# Side-chain changes in a minibinder against ferredoxin-3

The target was ferredoxin-3 from Nostoc sp.

Target sequence: MAVLTGLTFGGNTWTPKFAESIDKDKCIGCGRCIKVCGYPVLDLKALNEEGEFVEDEEDDEIERKVMVVAHPENCIGCQACARICPKNCYTHNPLEN

Starting binder sequence: SPEKFIKFAKNVFKFFVGDDAAKKVEEISKSAKTKEEIYLGVAKLAEENDLVDEVNAAYNAAF

This is the structural model for those sequences.
Amino acid sequence: MAVLTGLTFGGNTWTPKFAESIDKDKCIGCGRCIKVCGYPVLDLKALNEEGEFVEDEEDDEIERKVMVVAHPENCIGCQACARICPKNCYTHNPLEN
Amino acid sequence: SPEKFIKFAKNVFKFFVGDDAAKKVEEISKSAKTKEEIYLGVAKLAEENDLVDEVNAAYNAAF
């Protein structure tokens, strides 16, 4: 099975691992990951009491906020978000060719 | 682009190491004459601070 690889500056093969999912049950909505990322990959989304995403932040049904991988196409595979997450919410995997 | 690389690197070094490390990244970008000098300087700092994967990702994304 072939996966997307890159090279280190010294020419060695290196395999980036991309943000695949965030466990919304573990996430506390702290925002550390979106701040460290620096790319437009992540978005803070609101959930209602039933665990469903809401589209309008003015909705009084909002129970909590969680981070989502809104734009995986912009991820560079650095895993900084997983490293900074206090709840270990992230799953990262290589991207299959 | 070297600009995207430096912006990313400064942010990562700030959060994982501290403001002084981010300033070192900025100093490298100002003193370097080529993109290779920028990457080499930041890569050395990354090795010293256990941020090699982060810098490799930024290098492959920027260059």
């Amino acid at each position: 099975m072939a996966v997307l690889t890159g090279l280190t500056f010294g020419g060695n093969t290196w395999t980036p691992k991309f943000a695949e999912s965030i466990d919304k049950d573990k996430c506390i909505g702290c925002g550390r990951c979106i701040k460290v990322c620096g790319y437009p990959v992540l978005d803070l989304k609101a959930l209602n009491e039933e665990g469903e995403f809401v589209e309008d932040e003015e909705d009084d049904e909002i129970e909590r906020k969680v981070m989502v991988v809104a734009h995986p196409e912009n991820c560079i595979g650095c895993q900084a978000c997983a490293r900074i997450c206090p709840k270990n919410c992230y799953t990262h995997n290589p991207l299959e060719n | 682009s070297p600009e995207k690389f430096i912006k990313f690197a400064k942010n990562v070094f700030k959060f994982f190491v501290g403001d002084d490390a981010a300033k070192k990244v900025e100093e490298i970008s100002k003193s370097a004459k080529t993109k290779e000098e920028i990457y080499l300087g930041v890569a050395k700092l990354a090795e010293e601070n256990d941020l090699v994967d982060e810098v490799n990702a930024a290098y492959n994304a920027a260059f």

Every structure and binding outcome described here was predicted by computation, and none was measured.

## 1. F8H/Y39H/N60W

Binder F8, on helix 1, lay against target Y39, I76 and C78. The binder's own Y39, on helix 3, touched target F9 and hydrogen-bonded to its backbone, while N60, on helix 4, met target G6 and W14 and bonded to the L7 backbone. The predicted verdict on F8H/Y39H/N60W was stabilizing for binding, and it replaced the starting design as the reference for further changes.

H8 kept target Y39 and I76 and added a hydrogen bond to the C37 backbone, which phenylalanine cannot make. H39 retained only the packing against target F9, and W60 kept the backbone bond while covering target L7 and W14. Any of these could have contributed.

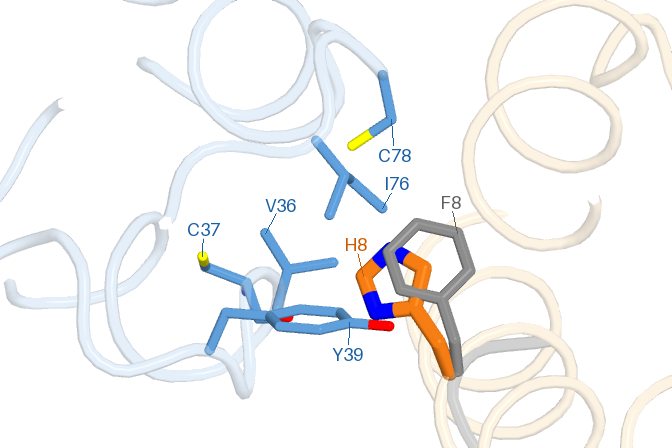
F8H beside target C37, Y39, I76 and C78, with the old side chain gray, the new one orange and target residues blue. Dashes in these pictures mark polar contacts in a single prediction; the discussion ignores those that don't recur across predictions.

## 2. H8F/L40E

This variant replaced H8, bonded to the target C37 backbone, and L40, which rested against target F9 from helix 3. The computed outcome for engagement of the target was a loss, so the reference stood.

F8 touched target G38, Y39, I76 and C78 without that bond, and E40 stayed against target F9. Either the missing bond or a carboxylate beside an aromatic ring could explain the cost.

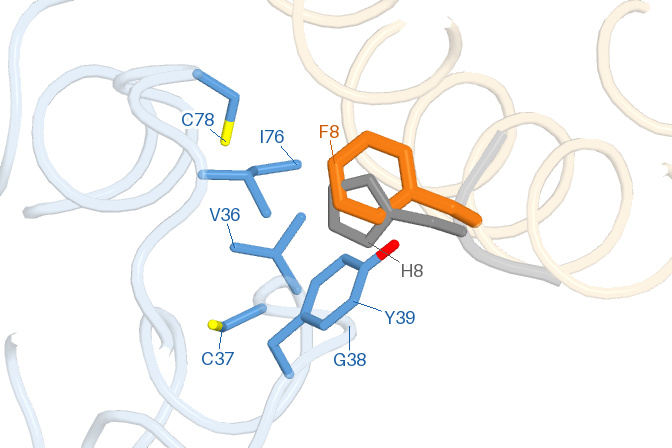
H8F among target C37, G38, Y39, I76 and C78.

## 3. F16K/H39L

Binder F16, on helix 1, sat among target V36, A80, R83 and I84, and H39 touched target F9. Modelled binding after F16K/H39L moved far below the reference.

The binder could no longer be placed reliably. A lysine facing a largely hydrophobic patch and an arginine seemed the likelier problem, though the changes were not separated.

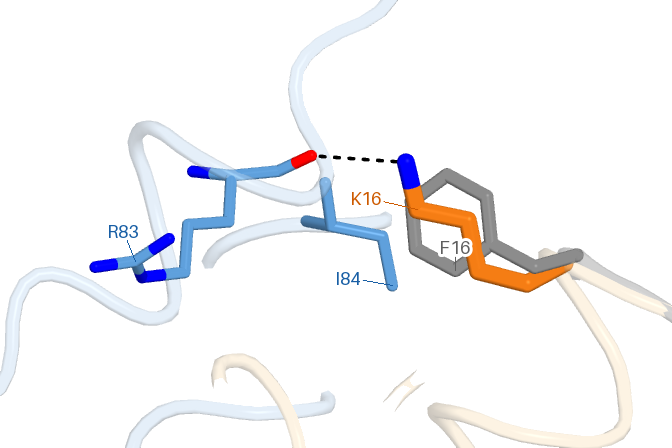
F16K near target R83 and I84, with the old binder laid onto the new pose.

## 4. F15I/D50G

F15, on binder helix 1, contacted target K35, V36 and I84, while loop residue D50 held target R83 by a salt bridge and a backbone hydrogen bond. With F15I/D50G, the target was expected to find an essentially unchanged partner, and the reference was kept.

I15 no longer reached target I84. G50 preserved the backbone bond, and binder L51 settled against target R83, so the salt bridge appeared dispensable in this setting.

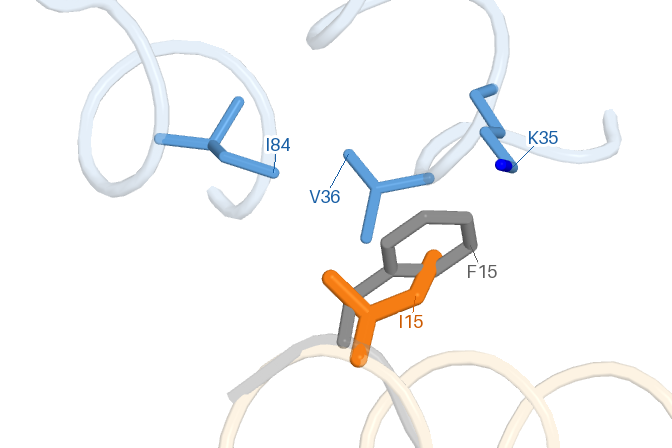
F15I beside target K35, V36 and I84.

## 5. L40A/V52Y/A58I

Binder L40 touched target F9; on helix 4, V52 had no consistent partner and A58 only grazed target I76. The prediction classed L40A/V52Y/A58I as destabilizing for binding, and it was dropped.

No dependable pose emerged to explain this. A branched isoleucine may have been too bulky at position 58, but it was never tested alone.

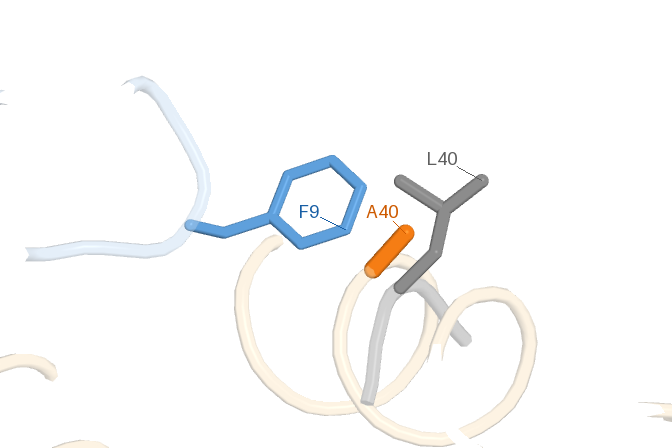
L40A beside target F9.

## 6. A57M

The methyl group of A57, on binder helix 4, nestled among target W14, I76 and C78. For target engagement, A57M brought a large predicted loss.

The complex had no well-defined arrangement. Alanine probably let the helix approach closely at a spot with no room for methionine.

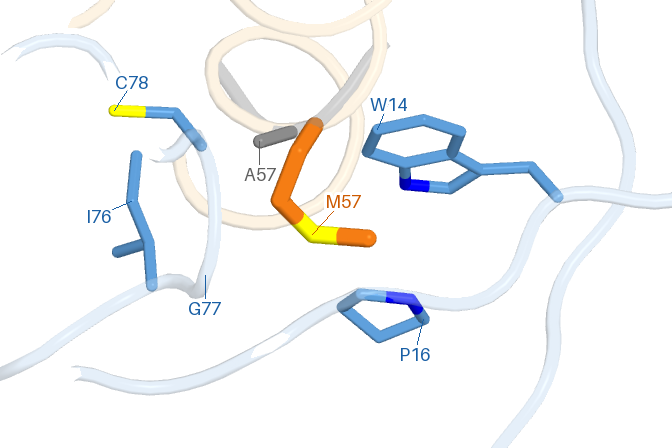
A57M among target W14, I76, G77 and C78.

## 7. H39Y

This change restored the starting tyrosine where binder H39 leaned on target F9. Computed binding moved slightly downward, and histidine stayed.

Tyrosine regained its hydrogen bond to the target F9 backbone, but binder D50 lost its salt bridge to target R83, and D53 its bond to target W14. The local gain may have been paid for elsewhere.

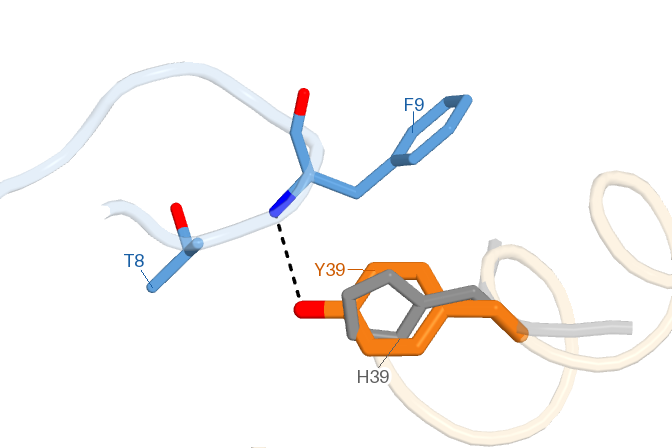
H39Y beside target T8 and F9.

## 8. I38L/A43G

Neither I38 nor A43, both on binder helix 3, made a lasting target contact. With I38L/A43G built in, the target was predicted to find a tighter partner, and this became the reference.

L38 remained out of contact and G43 only brushed target F9, but binder K44 and E47 now reached that ring, and H39 reached target T8. Removing a methyl may have let F9 settle closer to the helix, though L38 could also have adjusted the binder's packing.

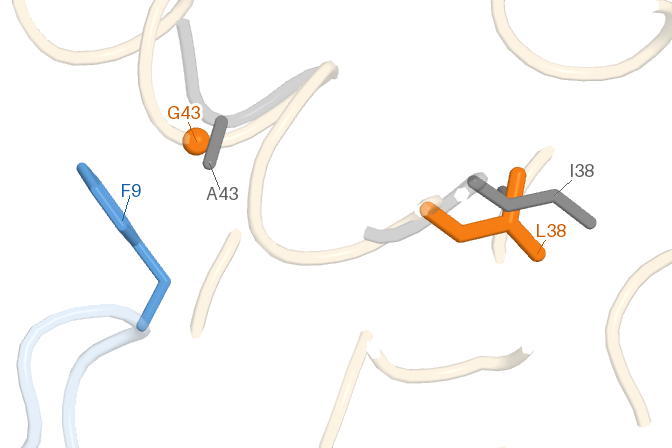
A43G and I38L with target F9.

## 9. V52Y

Binder V52, which had no regular target contact, became tyrosine. The modelled verdict was neutral for binding, leaving the reference in place.

Y52 lay against target T8 and F9 and bonded to the F9 backbone. However, binder K4, H39 and K44 lost contacts with target Y39, T8 and F9, respectively, which plausibly cancelled the gain.

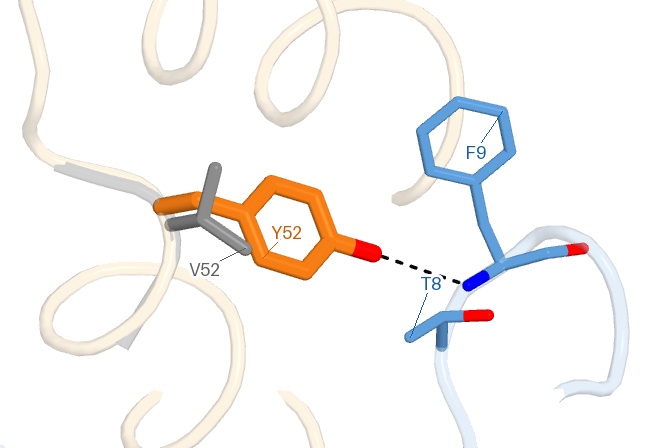
V52Y beside target T8 and F9.

## 10. N11I/G43V/A61F

N11, on binder helix 1, hydrogen-bonded to the backbone of target K35 and V36. G43 skimmed target F9, and A61, on helix 4, touched target I76. The predicted result of N11I/G43V/A61F was a severe loss of engagement.

There was no trustworthy pose, and each change was suspect: isoleucine cannot make asparagine's side-chain bonds, and the other two added bulk near the target.

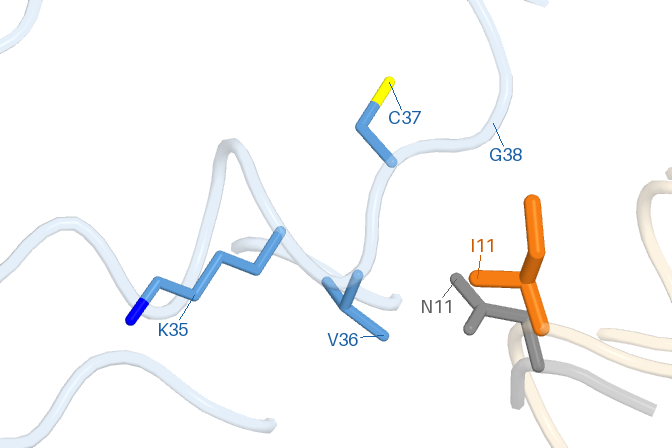
N11I near target K35, V36, C37 and G38.

## 11. H8L

Leucine replaced binder H8, which bonded to the target C37 backbone and touched target Y39 and I76. Relative to the reference, modelled binding fell steeply.

The binder found no settled position. Leucine offers neither a flat ring nor a hydrogen-bonding group, suggesting that hydrophobicity alone was insufficient here.

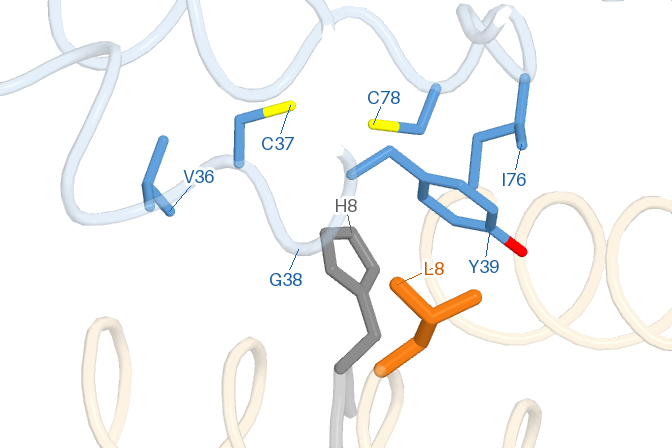
H8L among target C37, Y39, I76 and C78.

## 12. H8F/H39Y

Both binder histidines reverted: H8, bonded to target C37, and H39, resting on target T8 and F9. The target was expected to find this variant a much looser partner.

F8 packed without the C37 bond, while binder Y39 bonded to the backbone of target L7 and F9. Binder K44 and L51 lost target F9 and R83, respectively. Since H39Y alone had cost little, H8F probably mattered more, although the reference had changed in between.

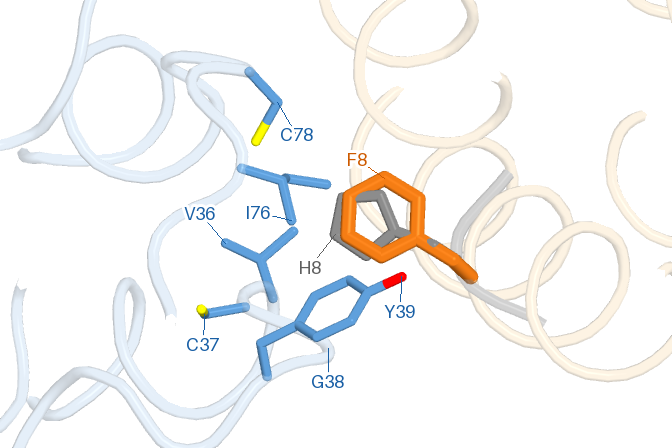
H8F beside target C37, G38, Y39, I76 and C78.

## 13. H8W/N11Y/D53L

All three binder residues made hydrogen bonds: H8 and N11 to the target backbone from K35 to C37, and D53, on helix 4, to target W14. H8W/N11Y/D53L was computed to be strongly destabilizing for binding.

No reliable complex resulted. Larger rings on helix 1 and the loss of a polar side chain at 53 could each have disrupted those bonds.

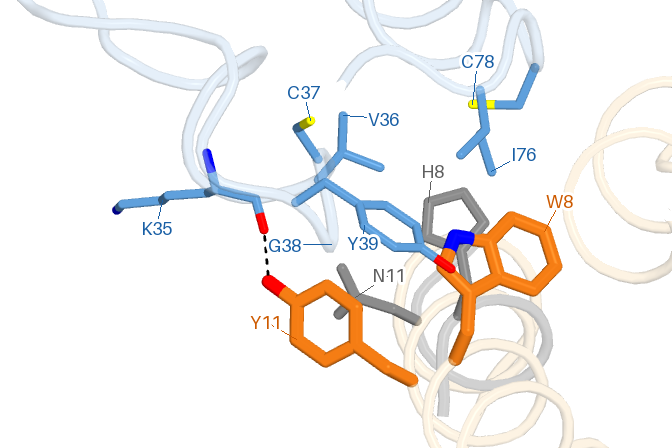
H8W and N11Y near target K35, V36, C37, Y39 and I76.

## 14. L40A/V52Y

Binder L40 contacted target F9, whereas V52 had no steady partner. The predicted outcome of L40A/V52Y was a slight improvement in engagement, and it became the reference.

A40 still touched target F9, Y52 engaged target T8 and F9, and binder N56 bonded to the target L7 backbone. V52Y alone had been neutral on the same reference, so L40A apparently tipped the balance, perhaps by easing crowding around F9. This also cast more suspicion on A58I in variant 5.

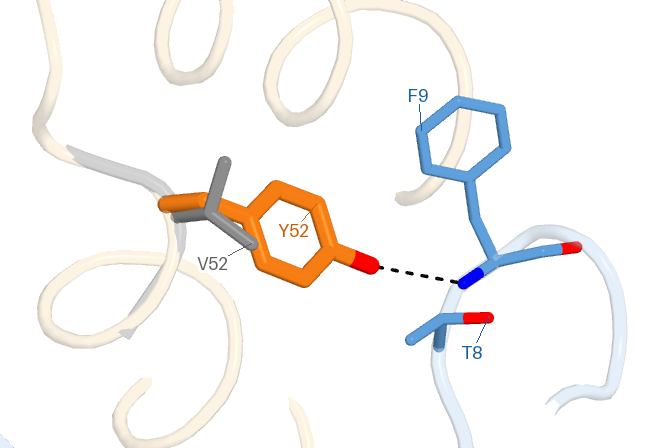
V52Y with target T8 and F9.

## 15. K4W/A57Y

K4, on binder helix 1, lay along target Y39, and A57 sat against target W14, I76 and C78. After K4W/A57Y, predicted binding moved sharply downward.

The pose shifted. W4 touched target G38, Y39 and P40, while Y57 left alanine's site for target F9. Binder H8 and N11 lost their bonds to target C37 and V36, respectively. As with methionine, excess bulk at 57 was the likely cause.

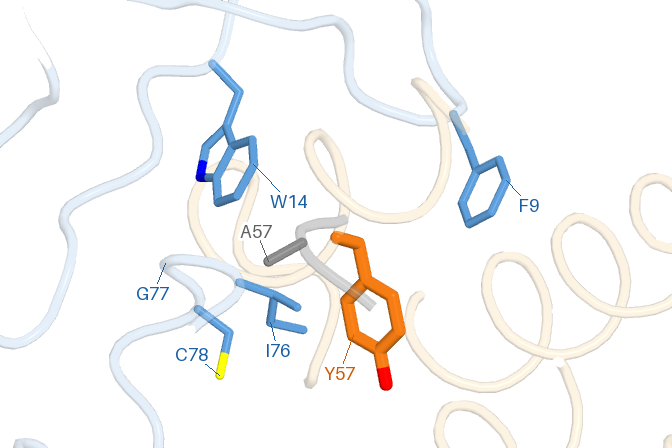
A57Y with target F9, W14, I76 and C78.

## 16. P2K/F15L/F16L

On binder helix 1, P2 had no persistent contact, F15 touched target K35, V36 and I84, and F16 met target V36, A80, R83 and I84. P2K/F15L/F16L gave the target a tighter predicted partner and was carried forward.

L15 kept target K35 and V36, L16 kept target R83 and I84, and K2 stayed out of contact. These reduced contacts did not explain the gain; leucine's preference for helices may have helped.

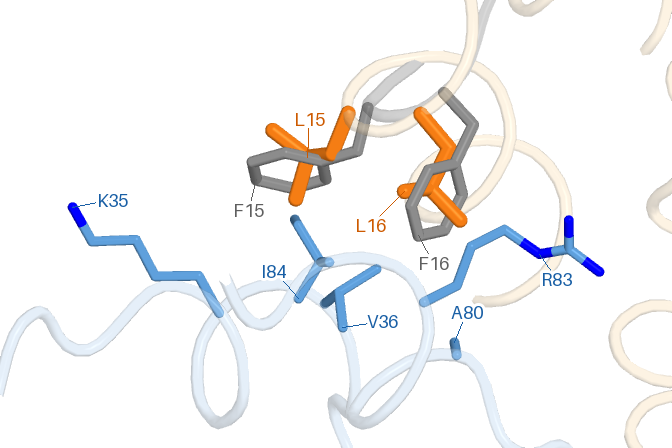
F16L and F15L beside target K35, V36, A80, R83 and I84.

## 17. Y52N

Binder Y52, which touched target T8 and F9 and bonded to the F9 backbone, became asparagine. The computed verdict was slightly stabilizing for binding, and the change was kept.

N52 had no consistent target contact, but binder H39, K44 and E54 regained target T8, F9 and C78, respectively. Tyrosine may have been competing with its neighbours for the same loop.

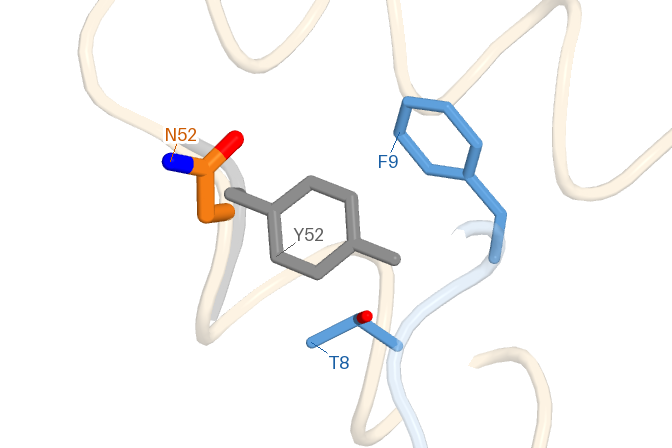
Y52N beside target T8 and F9.

## 18. G43L

Leucine replaced binder G43, which only just reached target F9. The modelled outcome was a large loss of engagement, so glycine stayed.

L43 itself hardly touched target F9, while binder K44 and E47 lost that ring and H39 lost target T8. The larger side chain probably held helix 3 away from the loop.

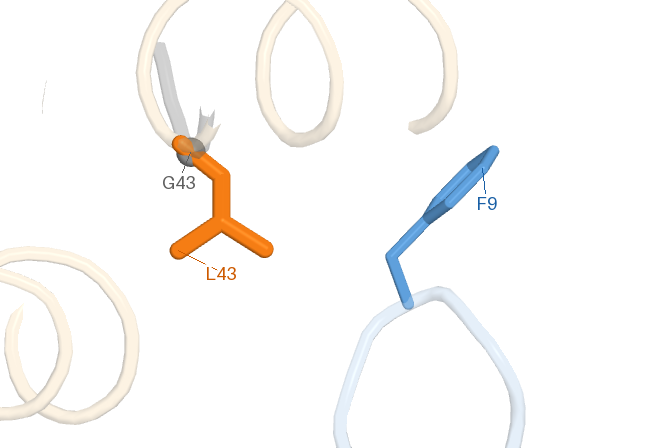
G43L beside target F9.

## The resulting design and the target's preferences

Variant 17 was the best overall, with a confidently modelled interface and far better predicted binding than the start. It carried P2K/F8H/F15L/F16L/I38L/Y39H/L40A/A43G/V52N/N60W.

Final binder sequence: SKEKFIKHAKNVFKLLVGDDAAKKVEEISKSAKTKEELHAGVGKLAEENDLNDEVNAAYWAAF

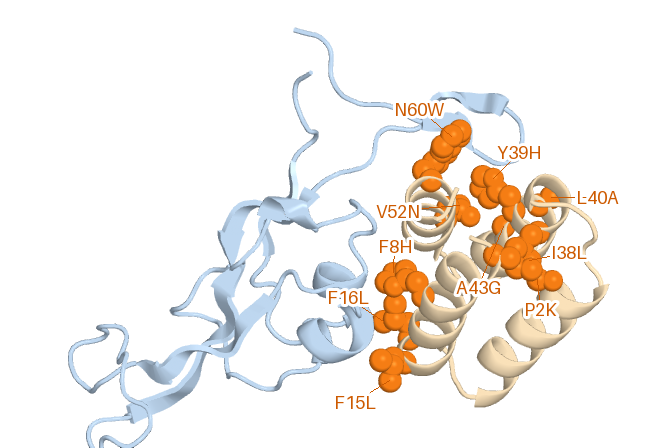
The final complex, with the target pale blue, the binder pale orange and side chains that differ from the start as orange spheres.

On binder helix 1, the predictions favored polar groups matched to the target backbone from K35 to C37: histidine at 8 and asparagine at 11, although N11 was changed only in combinations. Hydrophobic residues at 15 and 16 covered the patch around target V36 and I84, and leucine sufficed.

On helix 3, they favored leaving room for target F9, with glycine at 43, alanine at 40, and H39, K44 and E47 around the ring. On helix 4, they favored alanine at 57 against target W14, I76 and C78. The best design also placed W60 against target L7 and W14, D53 by target W14 and Q79, and acidic D50 and E54 at target R83, though the D50 charge looked optional.

The predictions argued against bulk at binder positions 43 and 57, against replacing H8 and, less certainly, against charge at 16 or 40. Tyrosine at 39 or 52 added hydrogen bonds but displaced other contacts, and on its own brought no predicted benefit.